# Minibinder variants against a Cupriavidus EscE/YscE/SsaE co-chaperone

The target was an EscE/YscE/SsaE family type III secretion system needle protein co-chaperone from Cupriavidus.

Target sequence: MEPTSSNTPPPALYGTEIECRLAEDSDGALRKQLRAELARARRSIDAQLRAPQTPEAFVRLTAMRELCLAGTRTVDKVWRRLAAQRA

Starting binder sequence: SEEELYRELIELLKEAYKVVKNVFEAFGPGNVPEMALKVIRKIALLFIKQFPKHAPEVVEILKELLENIDTKEGQEEFLRKIKKFLERQ

Here is the predicted structure of the unmutated complex.
């Protein structure tokens, strides 16, 4: 028995396309693309952190860096789960 | 097993919550950069897909986040609701 349908988000959400493409990604090319995008963001943050920062800017940059790492872990876990389902 | 996968997802969600909370606090709700909001949206959508049908509360919290993430109120409400959900886990 399914939950009530009134709680379903609008279908036009950006990340819905990403999920569909991840489900179809048997060779991991989309996973590598998403990881590369997050790694580029993290590298840009790391470059900024090599310069002197105010305490406030350091906290903000560190929080953003950790967000990119969390995103990468999530992408990896989703892909591995979907790949296991295909096998 | 399904129980093992659920626990893994809950632990990953706890880690993501801490990181998102730190981002919202570092910038202030309503002042979070668009790059961060885009990453948070991607993470939320991935979690929505992965939770089993037996976890409708967390799915609803994440859907509300996606609908309201651009506002101060939406960011604050997410932190409140997800914290309470995770404390019961």
């Amino acid at each position: 028995m399914e939950p009530t349908s009134s709680n379903t988000p609008p279908p036009a959400l950006y990340g819905t396309e990403i999920e569909c493409r991840l489900a179809e990604d048997s060779d991991g090319a989309l996973r590598k693309q998403l990881r590369a995008e997050l790694a580029r963001a993290r590298r840009s943050i790391d470059a900024q952190l090599r310069a002197p920062q105010t305490p406030e800017a350091f906290v903000r940059l560190t929080a953003m860096r950790e967000l990119c790492l969390a995103g990468t872990r999530t992408v990896d876990k989703v892909w591995r789960r979907l790949a296991a389902q295909r096998a | 097993s399904e129980e093992e996968l659920y626990r893994e997802l809950i632990e990953l969600l706890k880690e993501a919550y801490k990181v998102v909370k730190n981002v919202f606090e570092a910038f202030g709700p309503g002042n979070v950069p668009e790059m961060a909001l885009k990453v948070i949206r991607k993470i939320a959508l991935l979690f929505i897909k992965q939770f089993p049908k037996h976890a409708p509360e967390v799915v609803e919290i994440l859907k509300e986040l996606l609908e309201n993430i651009d506002t101060k109120e939406g960011q604050e409400e997410f932190l409140r609701k997800i914290k309470k959900f995770l404390e019961r886990q």

All structures and binding outcomes described here were predicted computationally, not measured in an assay.

## The target's N-terminal region

The first candidate carried Lys63Tyr in binder helix 3, and its predicted affinity was about that of the starting design. The lysine had made no steady contact, while the tyrosine lay against target Pro11. This added contact brought no evident benefit, and the starting sequence remained the working design.

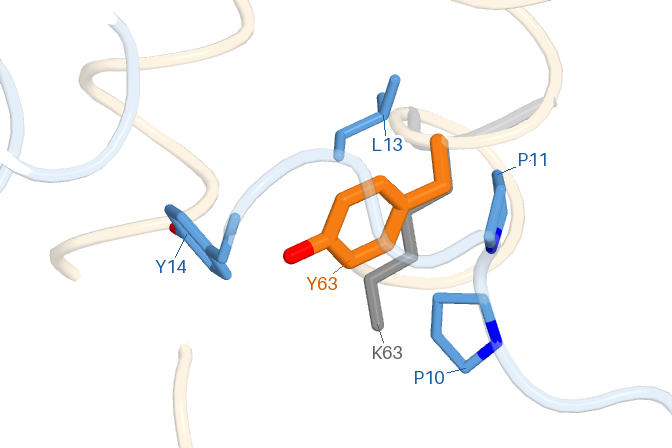
Lys63Tyr near target Pro10, Pro11 and Tyr14, with the old binder overlaid on the new pose, the old side chain gray, the new one orange and target residues blue. In every panel, a dashed line is a polar contact in that particular model; the text counts only contacts that most of the models share.

Lys42Leu, in binder helix 2, was predicted to strengthen binding greatly. A salt bridge to target Glu37 gave way to packing against target Tyr14 and Ile18, and binder Ile43 gained contact with target Ala70. A nonpolar side chain probably suited these hydrophobic neighbours better than a charged one. The mutation entered the working design.

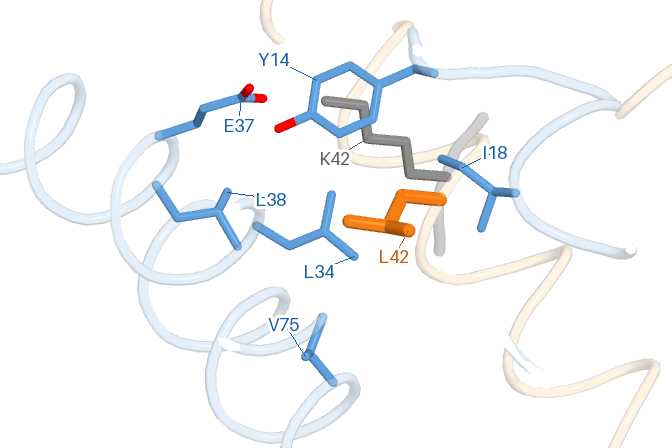
Lys42Leu among target Tyr14, Ile18, Leu34, Glu37 and Leu38.

## The helical face around target Gly71

With Ala36Leu and Ile43Leu, both in binder helix 2, predicted affinity fell sharply. Leu36 kept the alanine's contact with target Met64 and added Leu67, but binder Met35 lost target Ala41 and Met64. Where Ile43 had covered target Ala70, Gly71 and Thr74, Leu43 reached only Thr74. Crowding at position 36, a poorer shape at 43, or both may have been responsible. Neither mutation was kept.

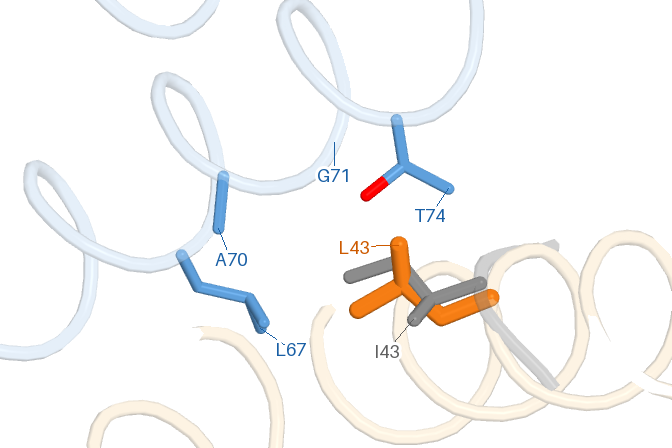
Ile43Leu opposite target Leu67, Ala70, Gly71 and Thr74.

A candidate pairing Ile43Leu with Ala26Tyr, in binder helix 1, was predicted to bind more weakly than the working design. Tyr26 retained target Val59 and the backbone hydrogen bond to Arg60, but its packing moved from Arg60 to Ala63. Leu43 again missed target Ala70. That recurring loss suggested that leucine's branching fitted this surface less well, although its effect was never isolated. The pair was dropped.

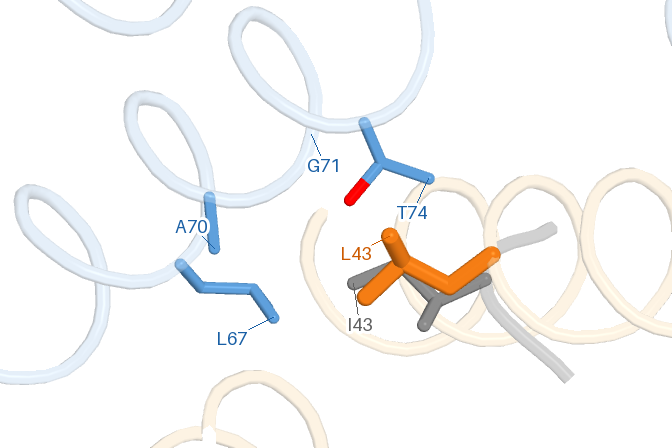
Ile43Leu beside target Ala70, Gly71 and Thr74.

## Around target Glu19, Lys77 and Arg81

Lys49Ile and Gln50Ser, in binder helix 2, together raised predicted affinity. Ile49 preserved the lysine's packing against target Glu19 and also reached Val78. Gln50 had rested against target Val78 and Arg81, whereas Ser50 formed a backbone hydrogen bond to Arg81. Shorter, uncharged side chains may have fitted here more easily, but the two contributions could not be separated. Both mutations were carried forward.

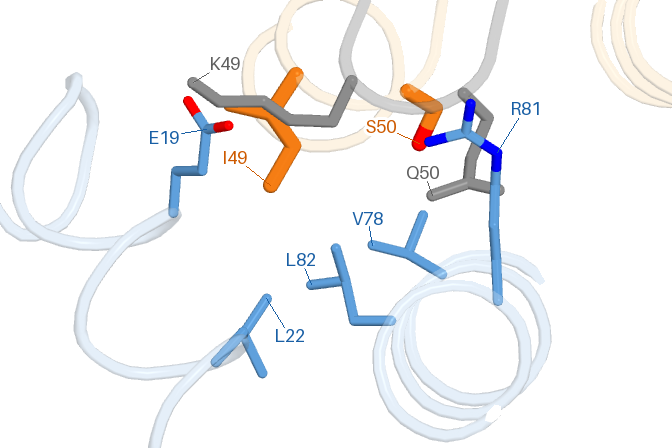
Lys49Ile and Gln50Ser near target Glu19, Val78 and Arg81.

The next candidate combined Leu12Asp in binder helix 1 with Pro52Lys in helix 2 and was predicted to bind more tightly. Like the leucine, Asp12 lay against target Lys77, but it also formed salt bridges to Lys77 and Arg81. Lys52 paired with target Glu19, where the proline had lacked a steady partner. Complementary charge was a plausible explanation, and both mutations joined the working design.

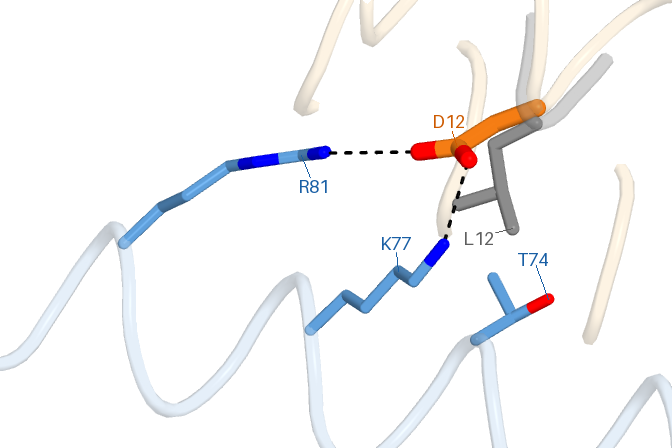
Leu12Asp facing target Thr74, Lys77 and Arg81.

Val32Thr, in a binder loop, together with Lys52Ser left predicted affinity essentially unchanged. Neither side chain at position 32 engaged the target steadily, and Ser52 gave up the salt bridge to target Glu19. That bridge thus appeared dispensable, hinting, without proving, that Asp12 had mattered more in the preceding gain. The working design stayed as it was.

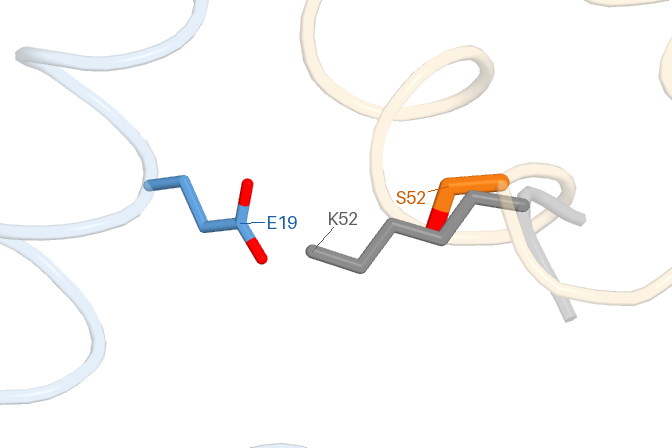
Lys52Ser near target Glu19.

## The target helix from Arg60 to Leu82

Leu9Gln in binder helix 1, combined with Leu46Tyr in helix 2, was predicted to weaken binding. Position 9 only grazed target Arg81 before and after. Leu46 had sat against target Thr74, Val75 and Val78, and the tyrosine traded Val75 for Lys77. The binder shifted, and its Asp12 lost the salt bridge to target Arg81. The ring may have been too large for the site, and the pair was not kept.

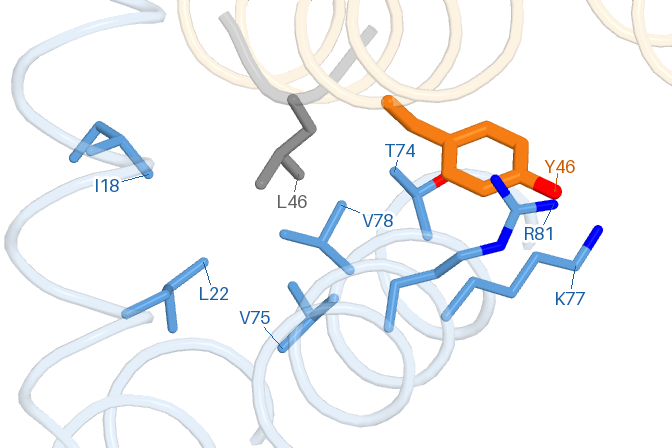
Leu46Tyr among target Thr74, Val75, Lys77 and Val78.

With Phe27Asp in binder helix 1, predicted affinity held steady. The phenylalanine had contacted target Arg60 and Met64; the aspartate lost Met64 but formed a salt bridge to Arg60. Binder Ala26 also lost its contact with target Val59 and its hydrogen bond to Arg60. The new charge pair may have offset these losses. Phe27 was retained.

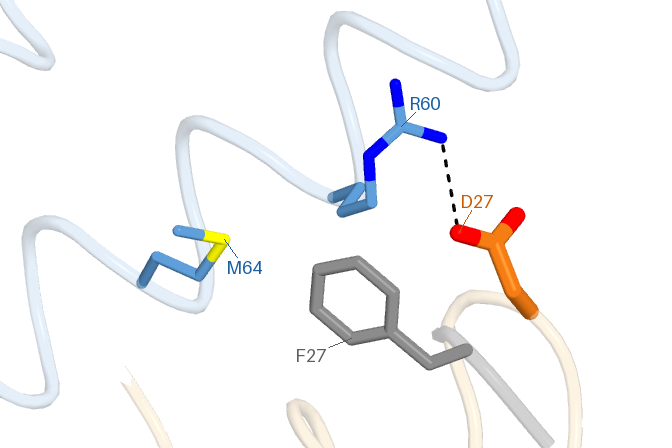
Phe27Asp beside target Arg60 and Met64.

The candidate bearing Leu46Trp and Ile49Asn in helix 2 was predicted to bind far more weakly. Trp46, like the tyrosine, contacted target Lys77 instead of Val75, while Asn49 kept target Glu19 but lost Val78. Binder Asp12 again lost its bridge to target Arg81, and binder Val19 parted from target Ala70. Bulk at position 46 may have disturbed helix 1 as well, though Asn49 could have contributed. Both mutations were discarded.

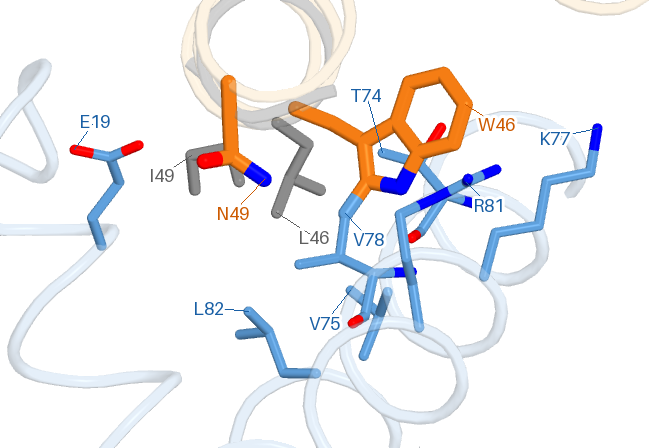
Leu46Trp and Ile49Asn near target Glu19, Val75, Lys77 and Val78.

Ile43Tyr and Ile49Tyr, in binder helix 2, lowered predicted affinity. Tyr43 kept target Ala70 and Gly71, added packing against Leu67, and hydrogen-bonded to the backbone of Leu67 and Gly71. Tyr49 stayed against target Glu19 but exchanged Val78 for Leu82. These apparently favorable contacts did not explain the decline, and both isoleucines were retained.

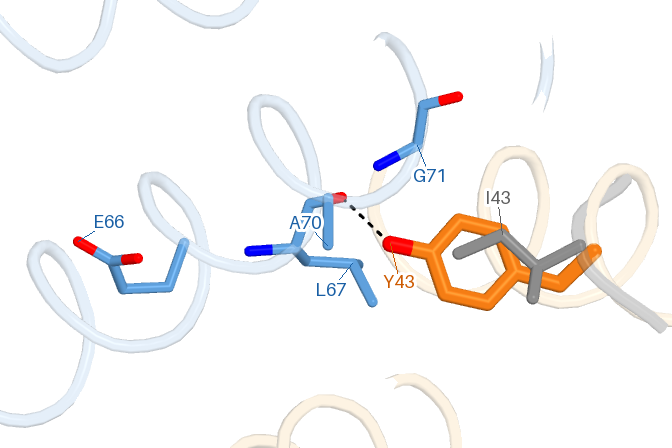
Ile43Tyr against target Leu67, Ala70 and Gly71.

## The target's Gly15 loop and the helical surfaces

Predicted affinity was about the same with Ile43Met and Leu45Glu in binder helix 2. Met43 preserved the isoleucine's contacts with target Ala70 and Gly71, perhaps because its flexible chain could follow that surface. Leu45 had touched target Gly15 and Ile18; Glu45 lay against Tyr14 and Gly15 and hydrogen-bonded to the Gly15 backbone. Neither mutation was adopted.

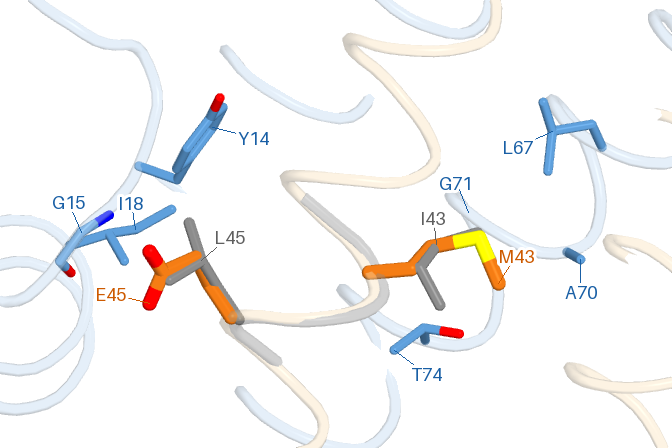
Ile43Met and Leu45Glu with target Tyr14, Gly15, Ile18, Ala70 and Gly71.

Leu45Glu alone made no appreciable difference to predicted affinity. The leucine's packing against target Gly15 and Ile18 was replaced by only glancing contact with Tyr14 and Ile18. Close packing at binder position 45 therefore seemed unnecessary, and by comparison Ile43Met also appeared roughly neutral. The working design kept Leu45.

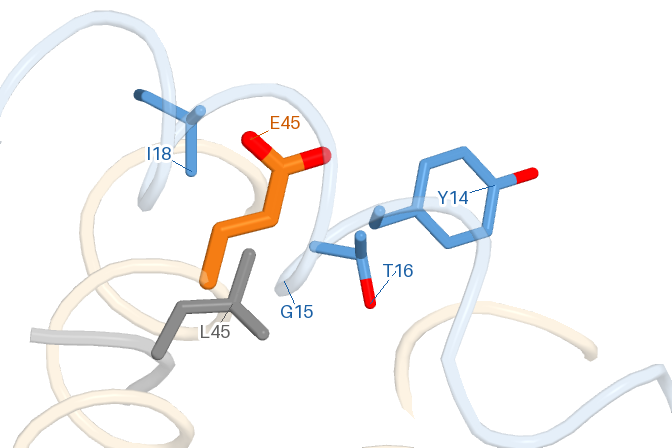
Leu45Glu beside target Tyr14, Gly15 and Ile18.

When Ala26Tyr and Leu46Tyr were combined, predicted affinity was much lower. Tyr26 again packed against target Ala63 in place of Arg60, and Tyr46 against target Lys77 in place of Val75. Binder Asp12 lost its bridge to target Arg81, as with every aromatic tried at position 46, and binder Phe47 lost target Thr74. Excess bulk was a likely cause, but neither tyrosine had been examined alone. The candidate was set aside.

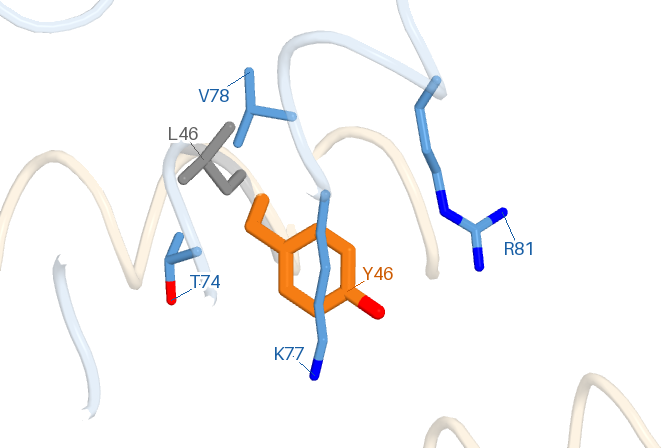
Leu46Tyr near target Thr74, Lys77, Val78 and Arg81, with the old binder overlaid on the new pose.

A candidate with Lys38Arg and Ile49Ala in helix 2 was predicted to bind about as tightly as the working design. Binder position 38 had no steady partner in either form. Ala49 still touched target Glu19 but no longer reached Val78, suggesting that this contact alone had not explained the earlier gain from Lys49Ile and Gln50Ser. Neither new mutation was carried forward.

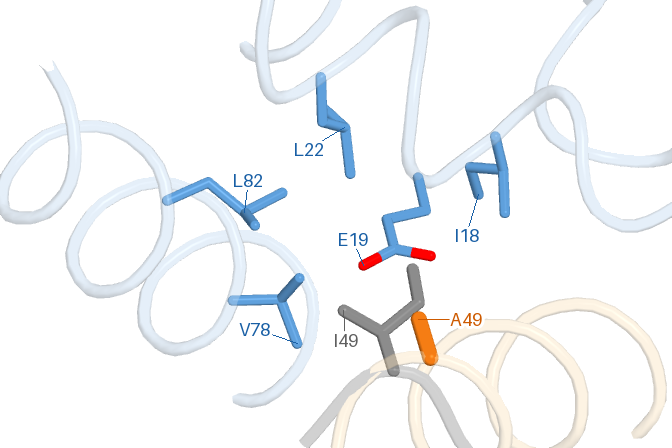
Ile49Ala near target Glu19, Val78 and Leu82.

Val23Leu in binder helix 1 and Ser50Asp in helix 2 left predicted affinity level. Leu23 added target Met64 to the valine's contacts with Ala63 and Leu67. Ser50 by now only brushed target Val78 and Arg81, whereas Asp50 formed a salt bridge to Arg81. That bridge may have added little because binder Asp12 already paired with the same arginine. The working design was unchanged.

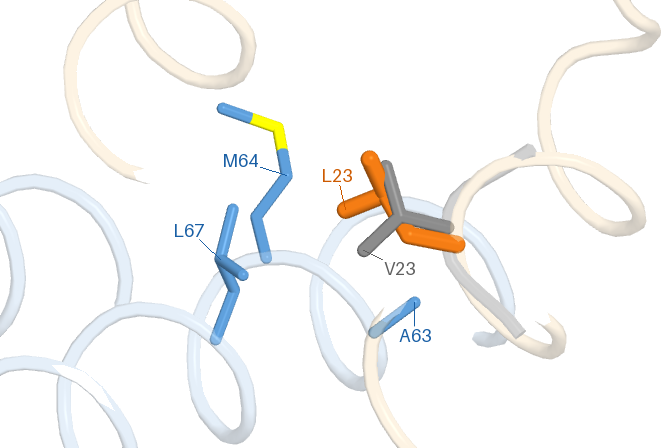
Val23Leu against target Ala63, Met64 and Leu67.

Pairing Ser50Asp with Lys52Ser was predicted neither to strengthen nor to weaken binding appreciably. Asp50 again bridged to target Arg81, while Ser52 lost the lysine's bridge to target Glu19. The effects might have cancelled, but each mutation had already appeared in a neutral candidate, so both were more likely small. Neither was kept.

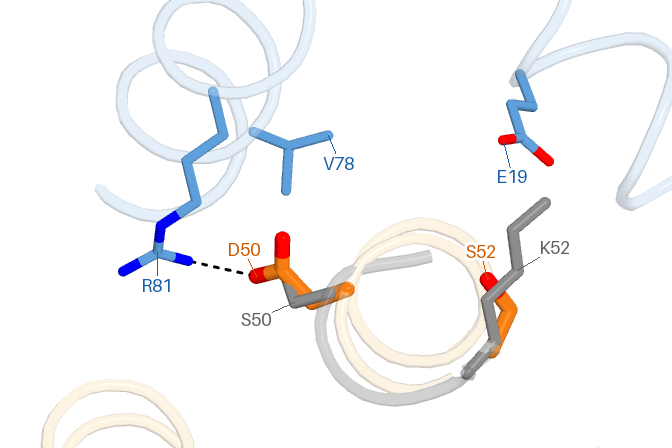
Ser50Asp and Lys52Ser with target Glu19, Val78 and Arg81.

Met35Glu and Leu45Lys, in binder helix 2, gave a predicted affinity similar to that of the working design. Met35 had rested against target Ala41 and Met64, whereas Glu35 scarcely reached Met64. Lys45 kept target Gly15 but lost Ile18. Both binder positions thus seemed to tolerate charge, of either sign in the case of position 45. The pair was not adopted.

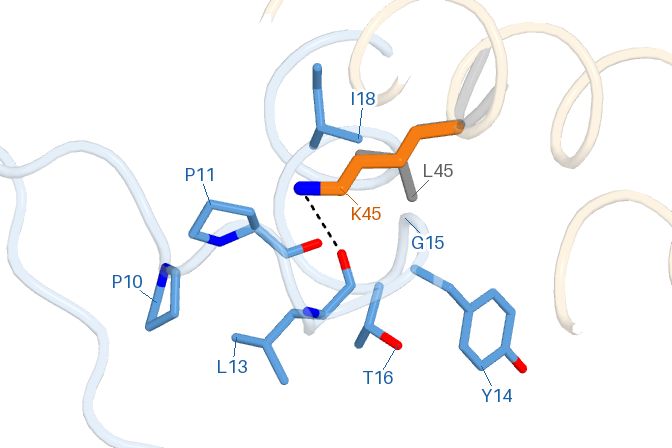
Leu45Lys near target Tyr14, Gly15 and Ile18.

## The whole interface

The best design carried Leu12Asp, Lys42Leu, Lys49Ile, Gln50Ser and Pro52Lys, and was predicted to bind far more tightly than the starting design, with a confidently modelled interface.

Final binder sequence: SEEELYRELIEDLKEAYKVVKNVFEAFGPGNVPEMALKVIRLIALLFIISFKKHAPEVVEILKELLENIDTKEGQEEFLRKIKKFLERQ

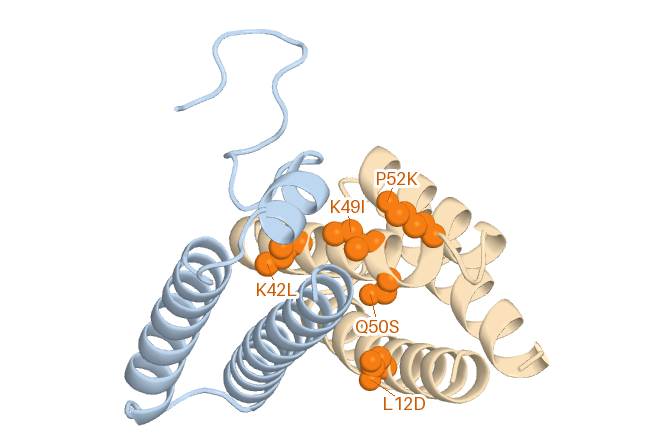
The final complex, with the target pale blue, the binder pale orange and side chains that differ from the start shown as orange spheres.

The predictions favored a mostly nonpolar binder face laid along the target helix from Val59 to Val78. Binder Val19, Val23, Ala26, Val39 and Ile40 covered the stretch up to target Ala70. Isoleucine or methionine at binder position 43 fitted over target Ala70 and Gly71, and binder Leu46 met target Thr74, Val75 and Val78. Leucine rather than lysine at binder position 42 gave the only gain traced to a single mutation, although its packing did not remain steady in the final model.

Around this face, the favored design matched charges: binder Asp12 with target Lys77 and Arg81, binder Glu15 with target Arg73, and, apparently less importantly, binder Lys52 with target Glu19. Isoleucine or alanine served at binder position 49, and serine or aspartate at 50, while positions 27, 35 and 45 accepted charged residues without a predicted gain.

The predictions argued most consistently against aromatic residues at binder position 46. They also disfavored candidates with leucine or tyrosine at 43, tyrosine at 26, leucine at 36, and asparagine or tyrosine at 49, although each of these mutations, like those at 46, was examined only alongside another.